Nanobody design against an Actinomycetes macro domain-containing protein

Target sequence, possibly one domain of the full protein: MVVIEVVRGDITEENVDAVVTAANESLLGGGGVDGAVHRAAGPRLAEAGAAIGPCLPGDAMATPAFDLDPPIRHVIHTVGPVWEGGDQGEAEVLASCYRRSVQVAEELGARSMAFPAIATGVYGYPAD

Starting nanobody (VHH): QVQLQESGGGLVQAGGSLRLSCATSTHSISDYNMAWFRQAPGKEREFVAVLYWNGNVTDYANSVKNRFTISRDNAKNTVYLQMNSLKPEDTAVYYCAARTRHIMITNKDDPKNWGQGTQVTVSS

Modelled complex:
Amino acid sequence: MVVIEVVRGDITEENVDAVVTAANESLLGGGGVDGAVHRAAGPRLAEAGAAIGPCLPGDAMATPAFDLDPPIRHVIHTVGPVWEGGDQGEAEVLASCYRRSVQVAEELGARSMAFPAIATGVYGYPAD
Amino acid sequence: QVQLQESGGGLVQAGGSLRLSCATSTHSISDYNMAWFRQAPGKEREFVAVLYWNGNVTDYANSVKNRFTISRDNAKNTVYLQMNSLKPEDTAVYYCAARTRHIMITNKDDPKNWGQGTQVTVSS
Repeated sequence: MVVIEVVRGDITEENVDAVVTAANESLLGGGGVDGAVHRAAGPRLAEAGAAIGPCLPGDAMATPAFDLDPPIRHVIHTVGPVWEGGDQGEAEVLASCYRRSVQVAEELGARSMAFPAIATGVYGYPAD
Repeated sequence: QVQLQESGGGLVQAGGSLRLSCATSTHSISDYNMAWFRQAPGKEREFVAVLYWNGNVTDYANSVKNRFTISRDNAKNTVYLQMNSLKPEDTAVYYCAARTRHIMITNKDDPKNWGQGTQVTVSS
């Protein structure tokens, strides 16, 4: 069972096994939380993303955490929807991001994971 | 669980070549990151090569770079390890390994599914 945190602050400073980043499909890095995670993990994170990607919206993939390790052993990359007015498709894709990220963390044997507050779509709102 | 069956091992003289195969009938290999590991007597299982699920990215242990090539045939649901310029230190049991496409294989603890292994012996 994975202990889940939702973090409003710097997720790269959390003492958890895995951190979730709001990635784009290429897994090569971006702005915001994803930019911060890539900066803290170092350039090998983008190299790993290039090797394992692409990642479709609603899915999640894991790489090593590189310079975040220790204590963070894994980065879980999840890709949210492209918002087109907020029909039922976008909400379902967001729920899938949460579900898939947890499933990947369980598959890794992670005991704990942290979501950035933005990645859940609503502060404290469960995607499950 | 994906079930993996290796074949193609044997005895070969130094400088020779051998091709290992790893097949499955239970799942599509394009949904998996596929890897080869090897274990010499008295040593830990060590990474040899990985082919990521998208088919375009490979990585190799430094000791085998430019001598070994990992590849696959999706139609035959089979991954291969072509081993050229073999050396006595390549003698080992070779294991095919798999992990869901969602998780990288970087070390011996990452795969969830292993074949039974095939012996490769390189004589001097």

The site comprised target helix residues A48, A50–I52, R100, V104, E107 and L108, strand residues D59–P64, and loop residues G53 and P54. Numbering is sequential along each chain and follows no antibody scheme. All structures and outcomes here were predicted by computer, with designs judged at the interface, and none was measured.

In the starting binder, CDR2 residues Y52, W53, N54 and V57 lay along target A51–P54, with W53 also reaching target M61. In CDR3, H102 met target D59, M61, A62 and R100, while R99 hydrogen-bonded to the target's E107 backbone. Binder I103 rested on target E107 and L108, and binder M104 on target A48, I52 and T63. Each round made swaps in the baseline, the best design up to that point.

Round 1. In the K112R variant, the predicted interaction with the target was essentially preserved. The CDR3 lysine had only grazed target E107, whereas arginine hydrogen-bonded to its backbone. The extra bond brought no clear benefit, and the baseline kept K112.

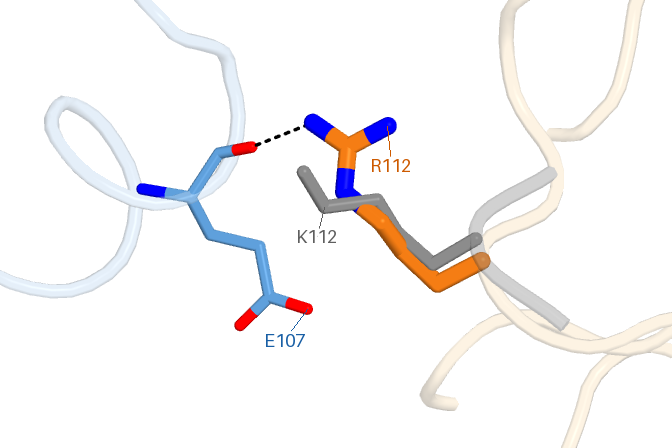
K112R beside target E107, with the old side chain gray, the new one orange and target residues blue. Each close-up shows one of several predicted models, with close polar atoms joined by dashes; the text goes by what most predictions agree on, which may be fewer bonds.

Round 2. Carrying R99N, the binder formed a modelled interaction that roughly matched the baseline's. The shorter asparagine lost the hydrogen bond to the target's E107 backbone, but binder K112 took up that bond and binder R101 settled against target M61. These neighbors may have compensated. The swap was not kept.

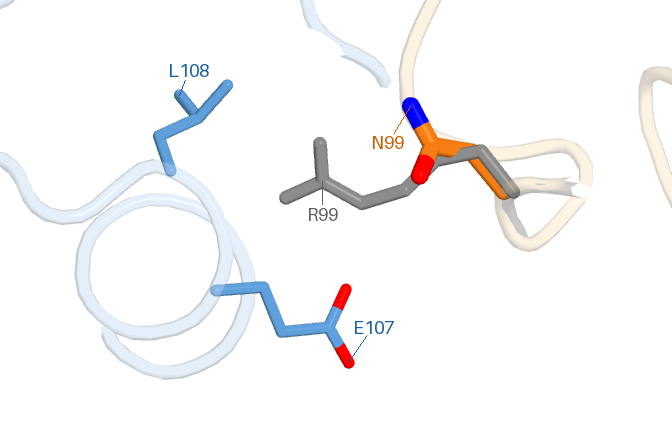
R99N with target E107 and L108.

Round 3. Within the binder, the V57S swap increased predicted affinity for the target. Valine at this CDR2 position had simply rested against target A51. Serine kept that contact and added a hydrogen bond to the A51 backbone, suggesting that a small hydroxyl side chain suited this exposed piece of main chain. V57S entered the baseline.

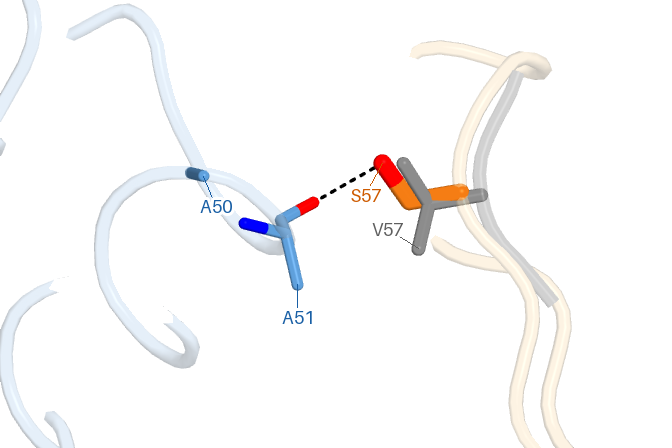
V57S with target A50 and A51.

Round 4. In the I29L variant, the computed interaction was strengthened. Neither residue at this CDR1 position touched the target consistently. Elsewhere, binder N54 lost its hydrogen bond to the target's A51 backbone, and binder R101 lost a salt bridge with target D59. The contacts did not explain the gain. I29L was carried forward.

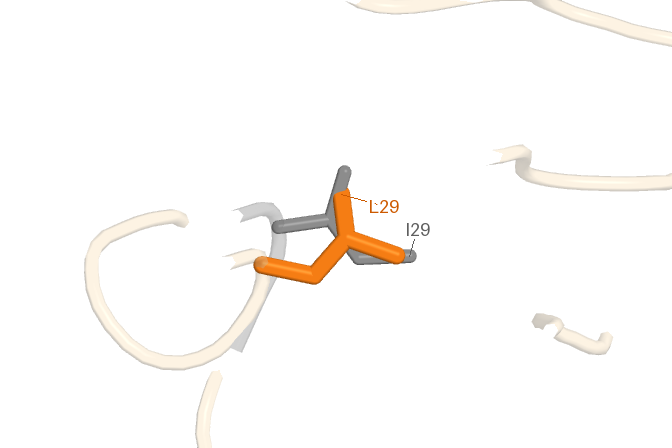
I29L, with no target residue near enough to draw.

Round 5. Carrying T106L, the binder was predicted to interact about as strongly as the baseline. The CDR3 threonine had skimmed target P64, while leucine lay against the proline ring, and binder H102 gained contact with target V104. This added nonpolar contact was not enough to displace the baseline.

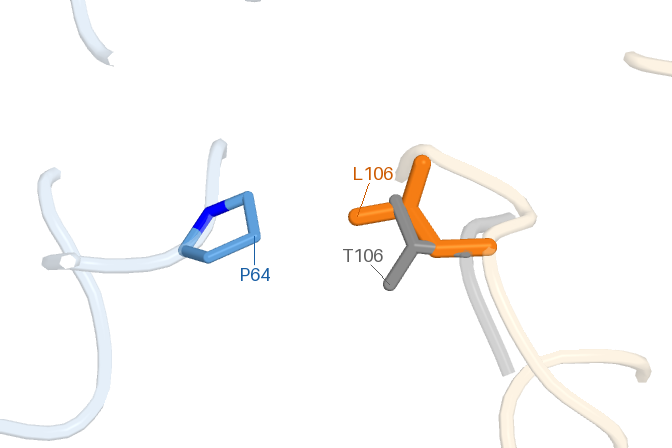
T106L with target P64.

Round 6. Together, N54S, H102V and I103L decreased the binder's predicted affinity. S54 gave up the hydrogen bond to the target's G53 backbone. V102 lay against target A60 and M61 and kept the main-chain bond to A62, but could not replace histidine's hydrogen bonds to D59 and R100. L103 retained isoleucine's contacts, while binder R99 lost its hydrogen bond and salt bridge to target E107. The missing polar contacts were a plausible cause, though no swap was isolated. None was kept.

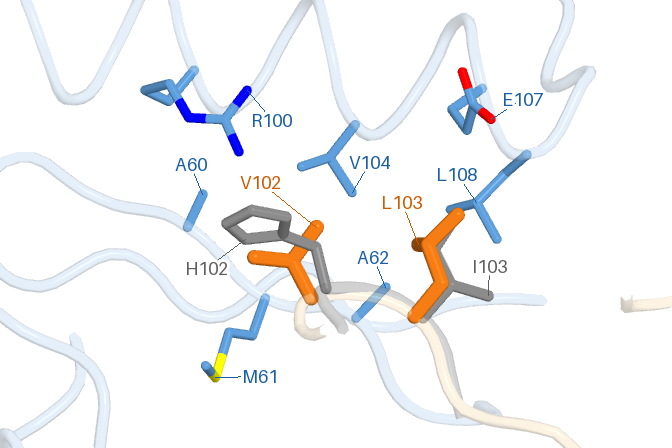
H102V and I103L with target A60, M61, A62, R100, V104, E107 and L108.

Round 7. In the variant combining N33M, R99P and T100D, the predicted interaction was greatly weakened. No reliable binding arrangement emerged, so the new contacts were unknown. Previously, CDR1 residue N33 had brushed target I52, R99 had bonded to target E107, and T100 had grazed that glutamate. Proline may have distorted CDR3, or aspartate may have been repelled by the glutamate, but the effects could not be separated. The baseline stood.

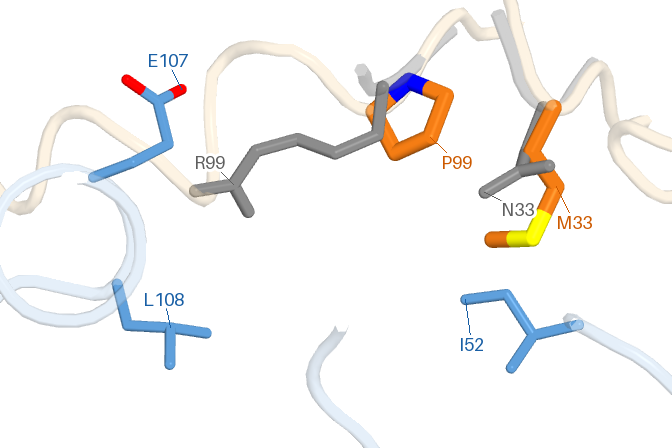
R99P and N33M overlaid on the baseline's pose, with target I52, E107 and L108.

Round 8. Carrying R99Y, the binder formed a far weaker modelled interaction than the baseline. Tyrosine lost arginine's hydrogen bond and salt bridge to target E107, although binder T100 gained a hydrogen bond there. Asparagine had also lost contact in round 2, on an earlier baseline, without a clear penalty, so the bulky ring may have been the greater problem. R99 was retained.

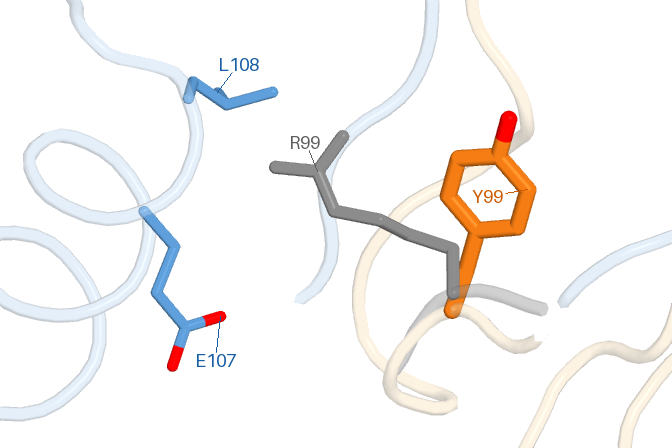
R99Y with target E107 and L108.

Round 9. The I103G swap sharply decreased the binder's expected affinity, and the variant could not be placed on the target with confidence. Isoleucine had covered target E107 and L108. Glycine has no side chain to bury and makes a loop more flexible, either of which could have accounted for the loss. The swap was discarded.

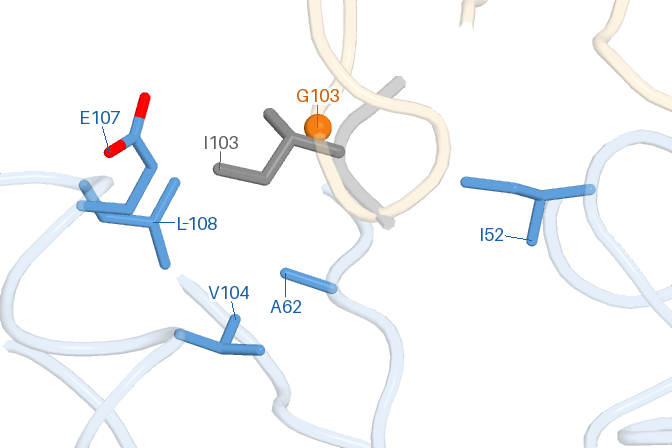
I103G overlaid on the baseline's pose, with target I52, A62, V104, E107 and L108.

Round 10. In the variant with Y52S, R101D and H102Y, the computed interaction was severely weakened, and its geometry was uncertain. The swaps removed the tyrosine resting on target A51, put a negative charge where arginine had lightly touched target D59, and replaced the histidine bonded to target D59 and R100. Any of these could have contributed, and none was carried forward.

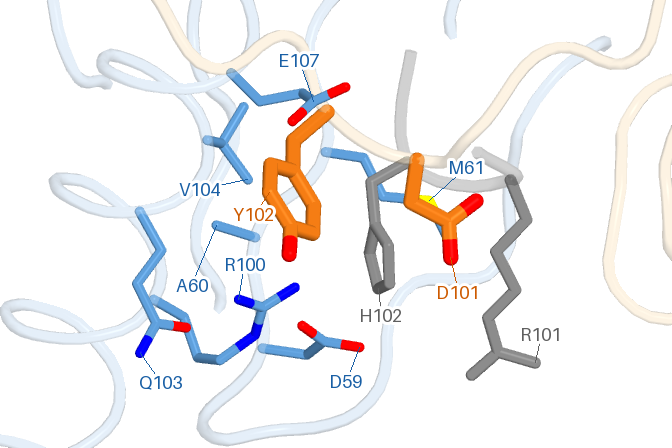
H102Y and R101D overlaid on the baseline's pose, with target residues including D59, M61 and R100.

Round 11. Carrying N54V, H102Q and I103Y, the binder had a predicted interaction much weaker than the baseline's. V54 traded the hydrogen bond to target G53 for nonpolar contact with P54. Q102 kept contact with target M61 and A62 but lost the bonds to D59 and R100, while Y103 extended onto target V104. Binder W53, though unchanged, lost its hold on target I52, P54 and M61, suggesting that the combination had unseated CDR2. The baseline was unchanged.

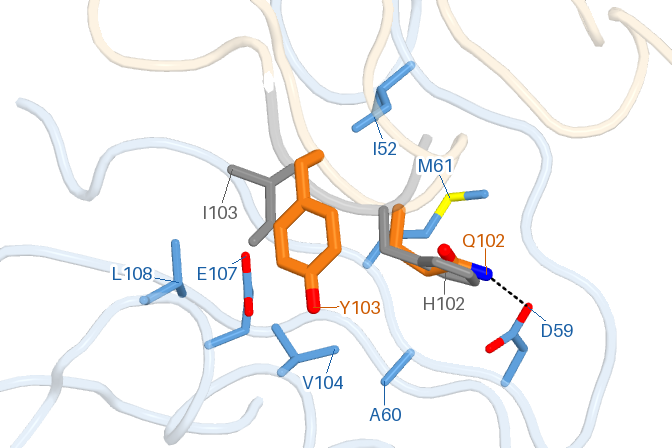
H102Q and I103Y with target residues including D59, M61, V104, E107 and L108.

Round 12. Within the binder, I103V lowered modelled affinity. Valine, one carbon smaller, still met target L108 but no longer lay against E107. A regained salt bridge between binder R101 and target D59 did not make up the difference. Taken with the glycine result, this suggested that the position needed enough nonpolar bulk to span the helix surface. I103 stayed.

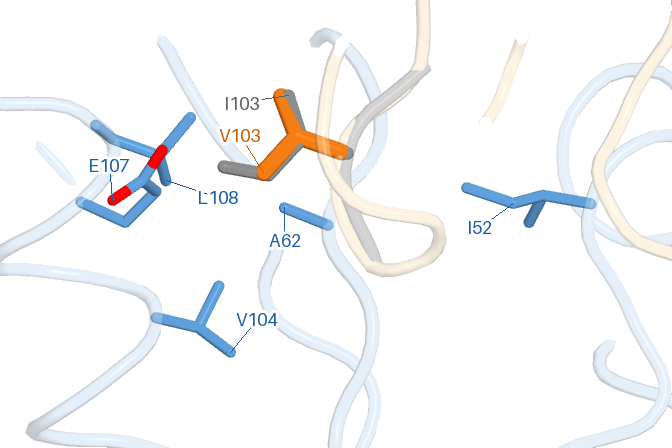
I103V with target I52, A62, V104, E107 and L108.

Round 13. In the N33F variant, the predicted interaction was greatly weakened, with no dependable placement on the target. Asparagine had made only glancing contact with target I52, so lost contact explained little. There may have been no room for a large ring at this position. The swap was dropped.

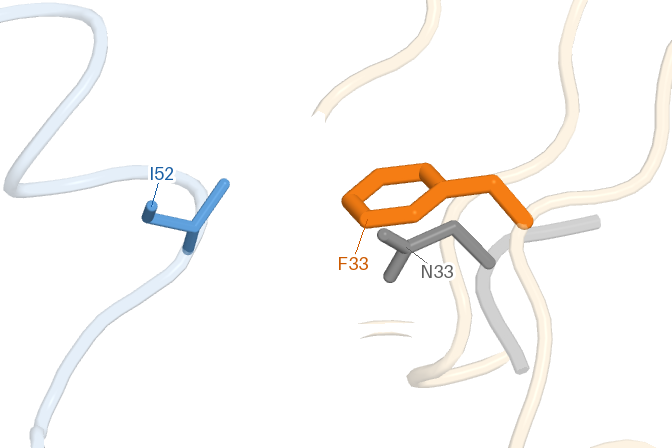
N33F with target I52.

Round 14. Carrying N33Y, Y52N and K112A, the binder formed a far weaker computed interaction than the baseline, and its position on the target was unresolved. The swaps placed a ring near target I52, removed the ring on target A51, and eliminated the lysine's salt bridge with target E107. Crowding at binder position 33 would fit round 13, but the other swaps may also have mattered. None was adopted.

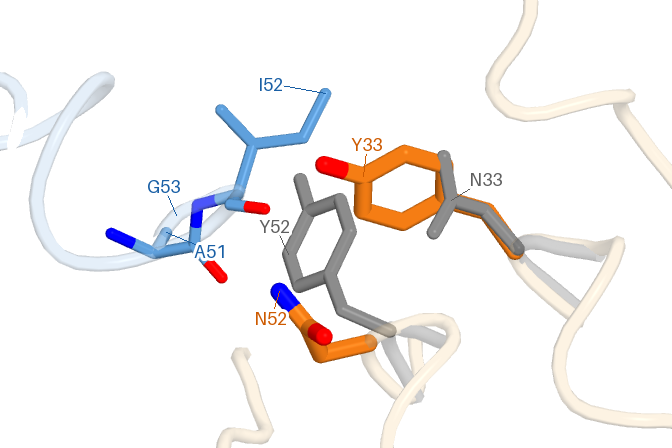
N33Y and Y52N overlaid on the baseline's pose, with target A51, I52 and G53.

Round 15. In combination, S57V, T106P and K108P reduced the binder's expected affinity. Valine still touched target A51 but lacked serine's hydrogen bond. In CDR3, position 106 continued to graze target P64, and position 108 stayed out of steady contact. Binder W53 gained contact with target I52. The lost bond fitted round 3, although the prolines may also have constrained the loop. The baseline remained.

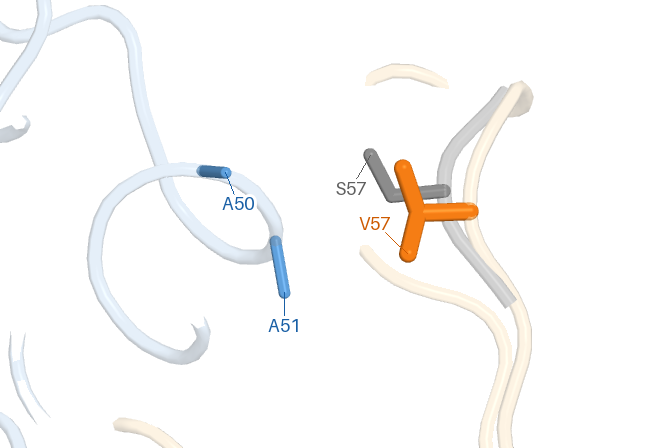
S57V with target A50 and A51.

Round 16. In the variant with L29I, S57V and N107G, the modelled interaction was weakened. This undid the swaps from rounds 3 and 4 and altered a CDR3 residue that had no lasting target contact. The hydrogen bond from binder position 57 to target A51 disappeared, while binder R101 regained its salt bridge with target D59. The result agreed with those earlier rounds but left the role of N107G open. The swaps were not kept.

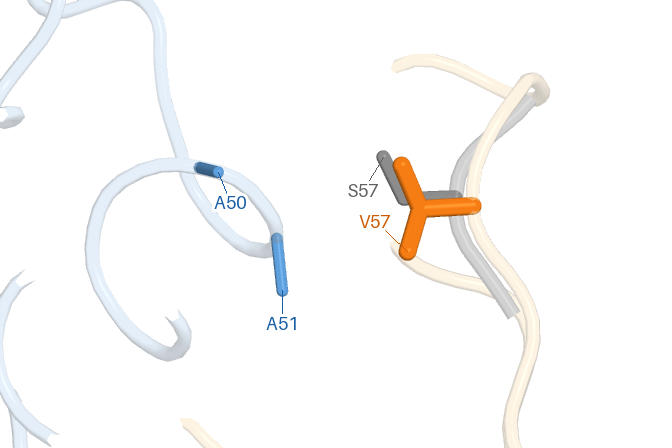
S57V beside target A50 and A51.

Round 17. Carrying W53F, the binder was predicted to interact far more weakly than the baseline. Phenylalanine kept contact with target M61 but lost P54 and the hydrogen bond to the I52 backbone. Binder R99 also lost its salt bridge with target E107, while binder R101 gained one with target D59. Tryptophan's larger ring and NH donor probably both suited this spot. W53 was retained.

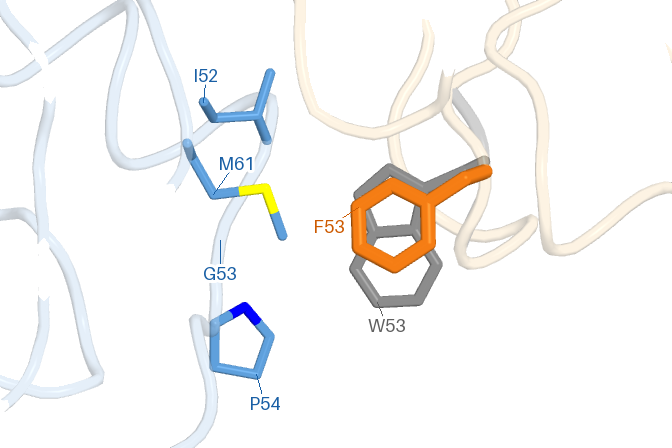
W53F with target I52, G53, P54 and M61.

Round 18. Together, N56R, I103L and T106L increased the binder's predicted affinity. In CDR2, R56 came within light contact of target G53 and P54, where asparagine had made no steady contact. L103 preserved the contacts with target E107 and L108, and L106 rested on target P64. Binder W53 gained contact with target G53 and binder N54 regained its bond to the target's A51 backbone, while binder R99 let go of target E107. T106L alone had been neutral and the others were never tried singly, so the gain belonged to the combination. All three were adopted.

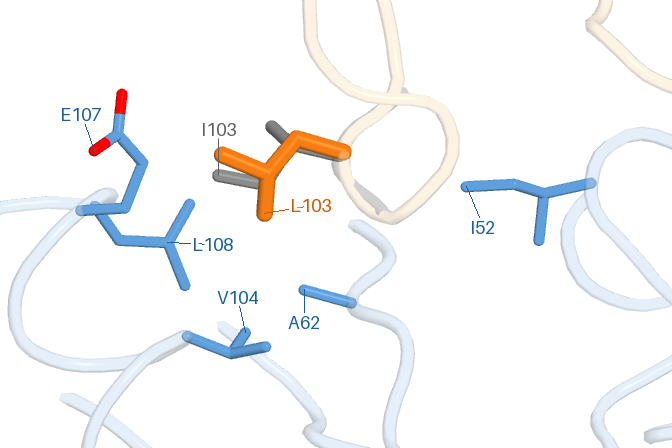
I103L with target I52, A62, V104, E107 and L108.

The round 18 design was the best overall, carrying I29L, N56R, V57S, I103L and T106L. It was predicted to bind far better than the starting nanobody, with a confidently modelled interface.

Final sequence: QVQLQESGGGLVQAGGSLRLSCATSTHSLSDYNMAWFRQAPGKEREFVAVLYWNGRSTDYANSVKNRFTISRDNAKNTVYLQMNSLKPEDTAVYYCAARTRHLMILNKDDPKNWGQGTQVTVSS

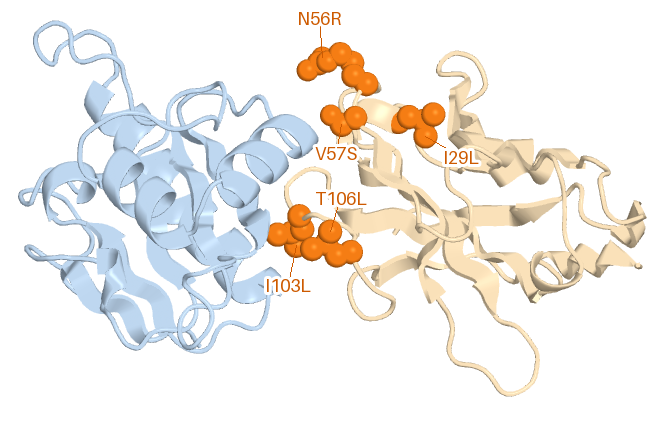
The final complex, with the target pale blue, the binder pale orange and side chains that differ from the start as orange spheres.

Against this target, the predictions favored a CDR2 that offered hydrogen bonds to the backbone of target A51–G53. Tryptophan at binder position 53 and serine at 57 had the clearest support, alongside the retained N54 and Y52. In CDR3, they favored isoleucine or leucine at 103 to cover target E107 and L108. Histidine at 102 linked target D59, A62 and R100, and every variant replacing it fared worse, though always with other swaps present. Binder M104 stayed against target A48, I52 and T63 but was never varied. Leucine at binder position 106 and a positive side chain at 112 were accommodated near target P64 and E107, respectively, and leucine was preferred at 29 for reasons the contacts did not reveal.

The predictions disfavored shrinking binder positions 53 or 103 and placing aromatic rings at 33 or 99. They also gave little reason to pursue a salt bridge between binder R101 and target D59, which reappeared in several weaker designs and was absent from the best.